# Antibody recognition of a bacterial DUF433 domain-containing protein

The target was a bacterial DUF433 domain-containing protein: MEEASLLKRITLDPKINHGKPTLRGLRYPVHVILELLASGMTPEEILADFPDLEPEDIQACLLYATKLSDVGTVLRVA

The starting antibody Fv (heavy-chain residues prefixed H:, light-chain L:, target residues unprefixed, all numbered sequentially) was: VH: EVKLLESGGGLVQPGGSLKLSCAASGFKIRRDYMNWVRQAPGKGLEWIGEIEPMDDIINYTPSLKDKFIISRDNAKNTLYLQMIKVRSEDTALYYCVRIGIYPGSFASWGQGTLVTVSA VL: QAVVTQESALTTSPGETVTLTCRSSTGAAADGNYYNWVQEKPDHLFTGLIGGTSYRLPGVPARFSGSLIGDKAALTITGAQTEDEAIYFCALFDDDRHVFGGGTKLTVL

Structure prediction before any mutation:
Amino acid sequence: MEEASLLKRITLDPKINHGKPTLRGLRYPVHVILELLASGMTPEEILADFPDLEPEDIQACLLYATKLSDVGTVLRVA
Amino acid sequence: EVKLLESGGGLVQPGGSLKLSCAASGFKIRRDYMNWVRQAPGKGLEWIGEIEPMDDIINYTPSLKDKFIISRDNAKNTLYLQMIKVRSEDTALYYCVRIGIYPGSFASWGQGTLVTVSA
Amino acid sequence: QAVVTQESALTTSPGETVTLTCRSSTGAAADGNYYNWVQEKPDHLFTGLIGGTSYRLPGVPARFSGSLIGDKAALTITGAQTEDEAIYFCALFDDDRHVFGGGTKLTVL
Repeated sequence: MEEASLLKRITLDPKINHGKPTLRGLRYPVHVILELLASGMTPEEILADFPDLEPEDIQACLLYATKLSDVGTVLRVA
Repeated sequence: EVKLLESGGGLVQPGGSLKLSCAASGFKIRRDYMNWVRQAPGKGLEWIGEIEPMDDIINYTPSLKDKFIISRDNAKNTLYLQMIKVRSEDTALYYCVRIGIYPGSFASWGQGTLVTVSA
Repeated sequence: QAVVTQESALTTSPGETVTLTCRSSTGAAADGNYYNWVQEKPDHLFTGLIGGTSYRLPGVPARFSGSLIGDKAALTITGAQTEDEAIYFCALFDDDRHVFGGGTKLTVL
């Protein structure tokens, strides 16, 4: 899956969730998906619990978090 | 099985305060949008507000913002509605509502707790 | 502030297709908003039917469907049954808030 295609799944709309990242224009907050993964849930378990989600949505959340972690490192060094 | 049980309703005088509880089981309220909705006698539904998953952000109907405080205790799996300086028009059945795994859906409802404001 | 408007009452017959509508005063049918549908039966038995404008909730009969028709949200019951006699509320989600319509009383004769 190309990075640009995955990142298009991330919605930054000030009218949705106070502008926090969500998935595909719906109220699926990226931070909730990331917290479920961090708690030890597998992608398969998450998809079973949230049938509106697609496997690429979970990949998109991880890619988004990866990009954010890289930005934070640059700012601290500066 | 998802269950929501409201409690704490009853008779209250105008100007009084009341705190409603919603005990949840079968899911973790921390993971979902949790809502309060009310229905006055013979009237339709009025959304009061919601608390967002995983954080403490609360969205209210603007005209009701000064009348209510929504909170939760994740350890007790319980949602709360604090009612402030109640008036006769606050007489209603108060429902705890989970927006389930489908965003924007009012998927699971409690049976309601009756608040009666009477002089 | 959005005002959400529904028909006050509709009558249908068993086996007929009936469509309930829901309109917002702001006309925001597409960008960043969606509609939900809820059924109320006696005594105050509420059941979620549709979320996200068109997503039928688990356990909801297939005869219920949600859609957009022009500037309105629609709940369609294909082949209405007598047990579908109820009050149906729509709720607009917009700008991190929900607004209920006044409800439609559906009578099935």

All structures and outcomes described here were computed predictions, and none was measured experimentally.

## 1. Positions H:31, H:33 and L:96

The first mutant combined R to S at position H:31, Y to F at H:33 and D to G at L:96, and was predicted to impair binding. H:S31 touched F50 instead of L36, and H:F33 lost the tyrosine's hydrogen bonds to N17 and R27. L:G96 gave up a salt bridge to R27 and hydrogen bonds to the backbone of N17 and H18. The pose shifted, and no substitution could be blamed individually.

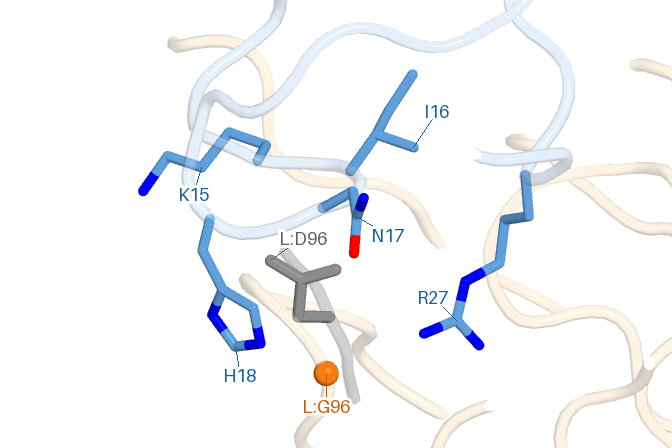
D to G at L:96, with the old side chain gray, the new residue orange and target residues including N17, H18 and R27 blue. These views use one predicted model apiece and draw its polar contacts as dashes; the text counts only contacts that most of the models share.

## 2. Positions H:31, H:101 and H:102

Together, R to Y at position H:31, I to P at H:101 and Y to L at H:102 left predicted binding about the same. H:Y31 still touched L36 and added a hydrogen bond to E35. H:P101 traded D49 for Y28, while H:L102 left P51 for L26, Y28 and D52. These exchanges apparently balanced, and the starting design was retained.

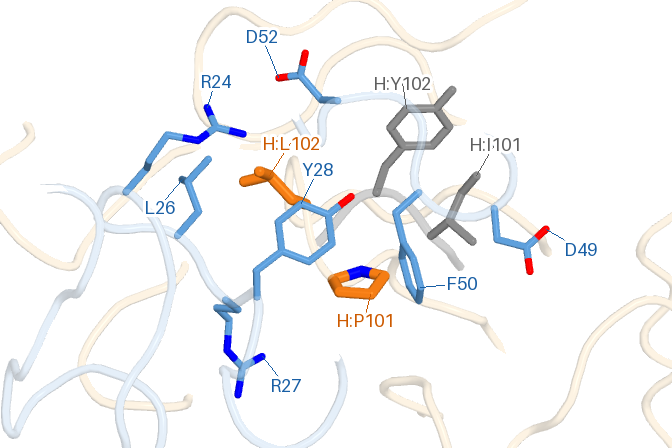
I to P at H:101 and Y to L at H:102, with L26, Y28, F50 and D52.

## 3. Position L:96

D to W at position L:96 was expected to hurt severely. The aspartate had engaged both R27 and the backbone of N17 and H18, a role probably beyond a bulky, uncharged indole. The mutant could not be placed reliably on the target.

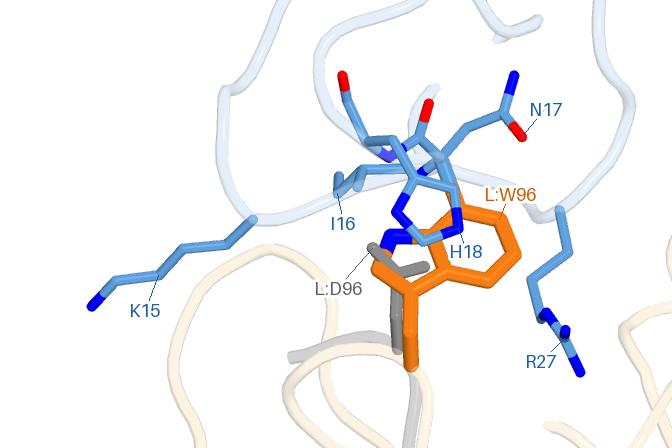
D to W at L:96, with N17, H18 and R27.

## 4. Position L:95

The substitution D to P at position L:95 was predicted to impair binding. Aspartate had only grazed K15, whereas proline rested against K15 and H18. However, H:Y33 lost its hydrogen bond to N17 and H:E52 its salt bridge to R27, suggesting that the rigid ring disturbed the wider fit.

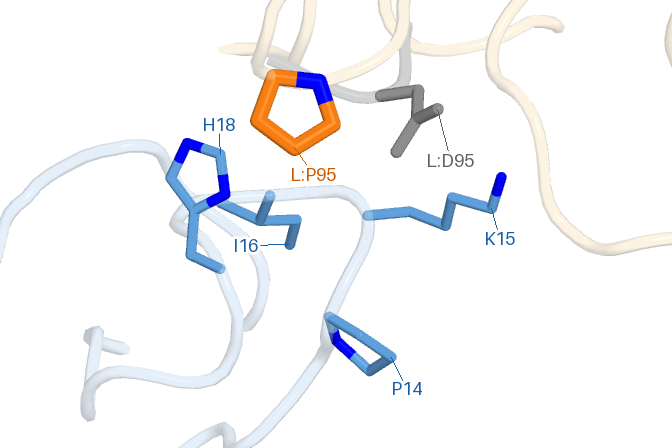
D to P at L:95, with K15 and H18.

## 5. Positions H:31, H:53 and H:101

A mutant carrying R to A at position H:31, P to W at H:53 and I to Y at H:101 was expected to hurt. H:A31 exchanged L36 for F50, H:W53 left V32 for Y28, P29, I33 and F50, and H:Y101 reached R27, Y28 and D52. The antibody shifted, perhaps to accommodate the larger rings, losing the salt bridges from H:R30 to E35 and H:E52 to R27.

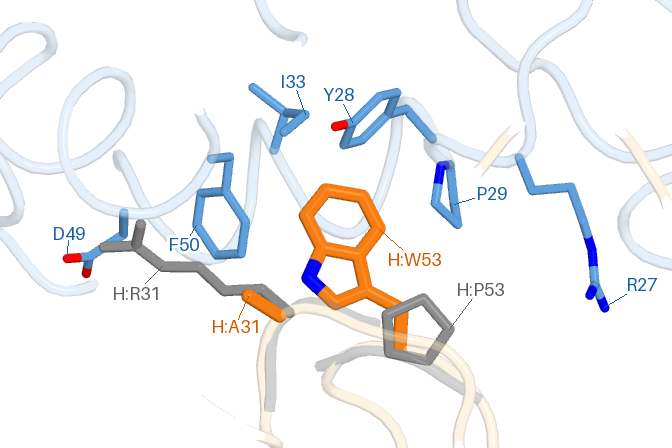
P to W at H:53 and R to A at H:31, with Y28, P29 and F50, and the old binder superimposed on the new pose.

## 6. Position L:93

F to I at position L:93 made little difference to predicted binding. Either side chain lay against R27, so an aromatic ring seemed unnecessary here.

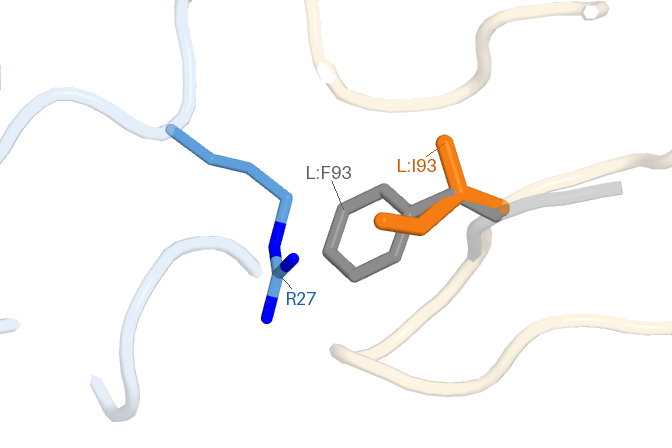
F to I at L:93, with R27.

## 7. Positions H:100, H:101 and H:102

G to R at position H:100, I to G at H:101 and Y to L at H:102 were jointly predicted to improve binding. Where glycine had made no lasting contact, H:R100 formed a salt bridge with D49, hydrogen-bonded to its backbone and leaned on F50. H:G101 relinquished D49 and F50, and H:L102 moved from P51 to L26, Y28 and D52.

Arginine plausibly suited the acidic D49 better than the neighboring isoleucine had, although its contribution was not isolated. This mutant became the best design so far.

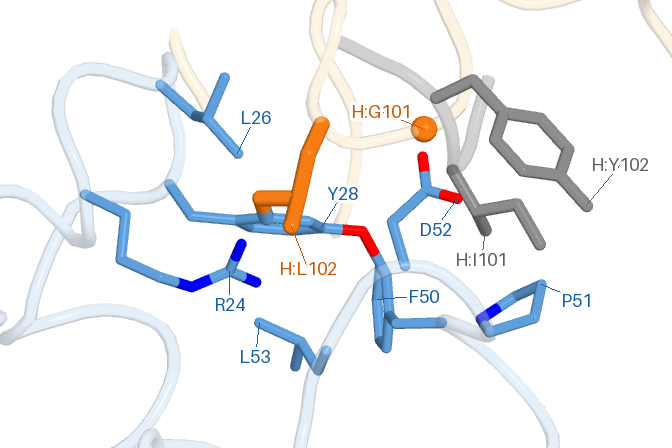
I to G at H:101 and Y to L at H:102, with L26, Y28, F50, P51 and D52.

## 8. Position L:93

With F to W at position L:93, predicted binding stayed level with the best design so far. The larger ring kept R27 and also reached I16, without evident benefit, and was not retained.

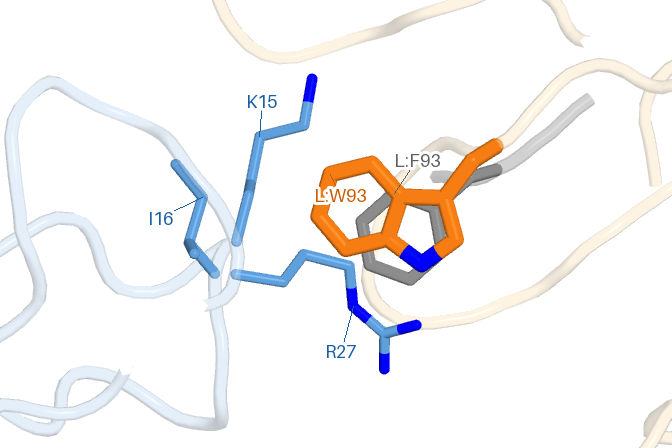
F to W at L:93, with I16 and R27.

## 9. Position H:99

I to E at position H:99 was expected to help. Isoleucine had lacked a steady target partner, while glutamate lay against R27 and formed a salt bridge. H:E52 lost its own bridge to R27 and switched its hydrogen bond from N17 to H18, so H:99 may have been a better place from which to pair with the arginine. The substitution was carried forward.

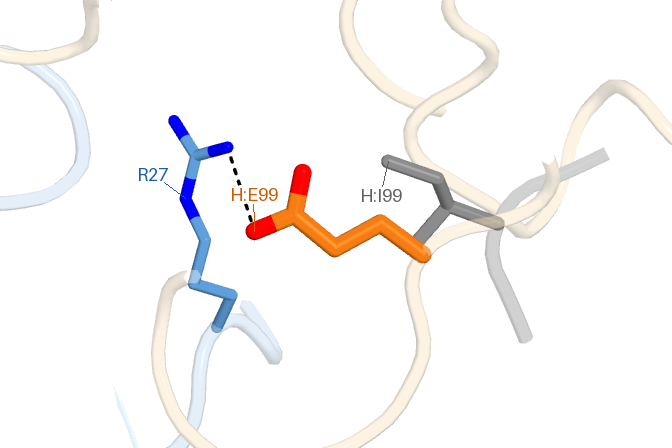
I to E at H:99, with R27.

## 10. Position H:101

G to R at position H:101 was predicted to impair binding greatly. In the best design so far, the glycine backbone hydrogen-bonded to R27 and Y28. Arginine lost those bonds and merely brushed Y28, perhaps because its long, charged side chain kept the loop from settling closely.

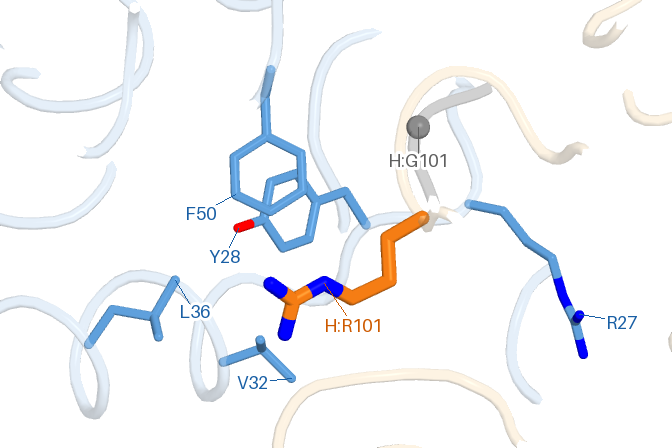
G to R at H:101, with R27, Y28 and F50, and the old binder superimposed on the new pose.

## 11. Positions H:52, H:53 and H:101

Combining E to N at position H:52, P to R at H:53 and G to A at H:101 was expected to hurt badly. H:N52 lost the hydrogen bond to H18, H:R53 abandoned the nonpolar P29 and V32 for Y28, and H:R30 parted from E35. H:A101 kept the backbone bond to R27 but not that to Y28. Any of these losses could have contributed.

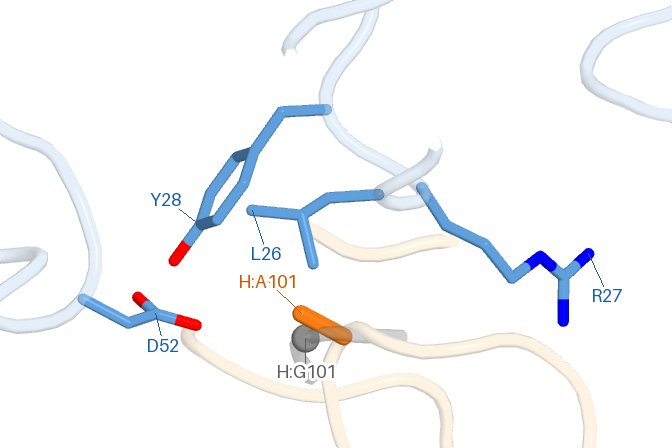
G to A at H:101, with L26, R27, Y28 and D52.

## 12. Positions H:33, H:50 and H:103

Y to S at position H:33, E to D at H:50 and P to Q at H:103 were together predicted to impair binding sharply. H:D50 preserved the salt bridge to R27. H:S33 hydrogen-bonded to R27 but lost N17 and P29, and H:Q103 left R27 for L26 and D52. Removing the rings that had lain against R27 may have been costly.

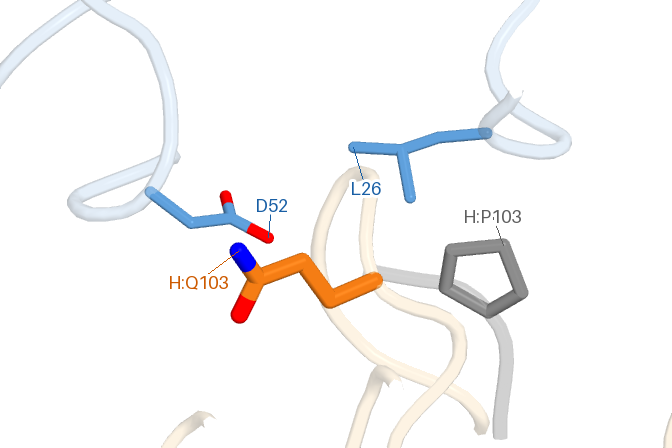
P to Q at H:103, with L26 and D52, and the old binder superimposed on the new pose.

## 13. Position L:96

Changing D to E at position L:96 was expected neither to help nor to hurt appreciably. Glutamate kept the R27 salt bridge and the bond to the N17 backbone. That apparently sufficed, despite lost links to H18 and, elsewhere, to N17 and K20. Aspartate was retained.

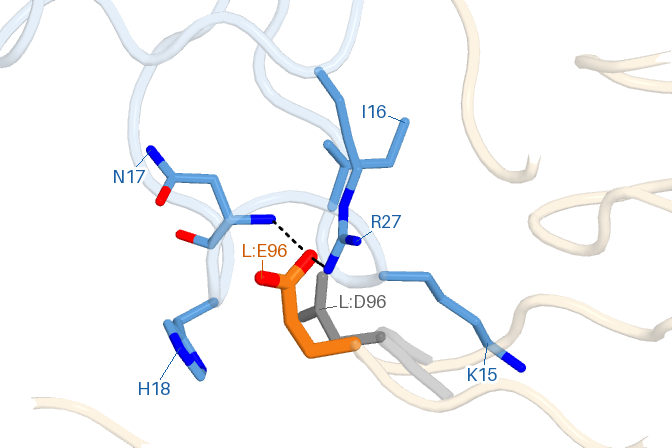
D to E at L:96, with N17, H18 and R27.

## 14. Position L:96

D to Y at position L:96 was predicted to impair binding severely. Tyrosine hydrogen-bonded to the backbone of P14, I16, N17 and H18 but lost the R27 salt bridge. Alongside the tryptophan and glutamate results, this suggested that negative charge, and perhaps compactness, mattered more than extra hydrogen bonds.

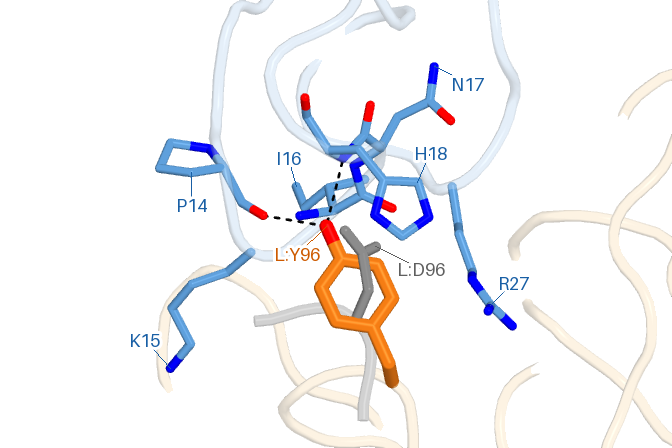
D to Y at L:96, with P14 through H18 and R27.

## 15. Position H:55

After D to L at position H:55, predicted binding was essentially unchanged. A salt bridge to K20 gave way to packing against the target's H31, implying that the bridge was replaceable. The leucine was not carried forward.

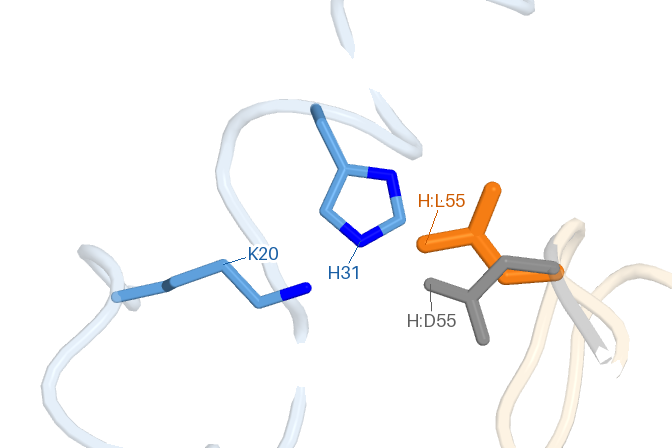
D to L at H:55, with the target's K20 and H31.

## 16. Positions H:33, H:103 and L:96

The mutant with Y to K at position H:33, P to E at H:103 and D to L at L:96 was expected to hurt greatly. Each replaced residue had touched R27, so dismantling its surroundings was a plausible cause. No dependable pose emerged to show the new contacts.

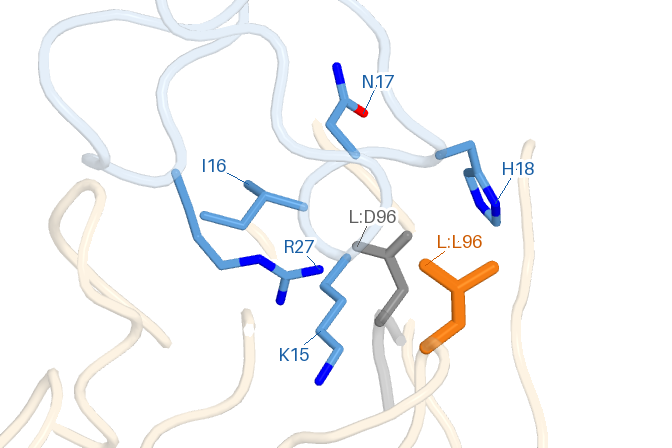
D to L at L:96, with N17, H18 and R27, and the mutant superimposed on the earlier pose.

## The final design and what the predictions favored

Mutant 9 was the best overall and was predicted to bind far better than the starting design. It carried I to E at position H:99, G to R at H:100, I to G at H:101 and Y to L at H:102, all in CDR-H3.

Its sequence was: VH: EVKLLESGGGLVQPGGSLKLSCAASGFKIRRDYMNWVRQAPGKGLEWIGEIEPMDDIINYTPSLKDKFIISRDNAKNTLYLQMIKVRSEDTALYYCVRERGLPGSFASWGQGTLVTVSA VL: QAVVTQESALTTSPGETVTLTCRSSTGAAADGNYYNWVQEKPDHLFTGLIGGTSYRLPGVPARFSGSLIGDKAALTITGAQTEDEAIYFCALFDDDRHVFGGGTKLTVL

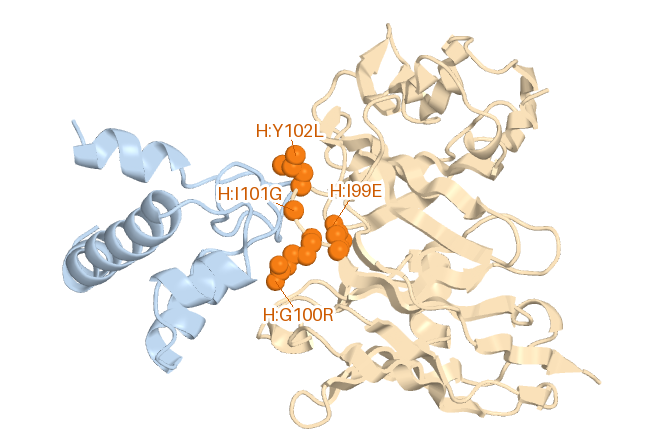
The final complex, with the target pale blue, the binder pale orange and the substituted side chains as orange spheres.

The predictions favored surrounding the target's R27 with acids at H:50, H:99 and L:96, and with the rings of H:Y33 and H:P103. At L:96, either aspartate or glutamate could link that arginine to the loop containing N17. In CDR-H3, they favored arginine at H:100 facing D49, glycine at H:101 bonding through its backbone, and leucine at H:102 against L26, a set that was introduced together.

Around this core, the favored design kept H:R30 paired with E35, H:E52 with H18, and the compact H:P53 against P29 and V32. L:93 tolerated different hydrophobic side chains, and H:55 tolerated leucine. The clearest things to avoid were large, uncharged rings at L:96, arginine at H:101 and proline at L:95. Bulky residues at H:53 and replacements of H:Y33 or H:P103 were also disfavored, though they were tried only alongside other substitutions.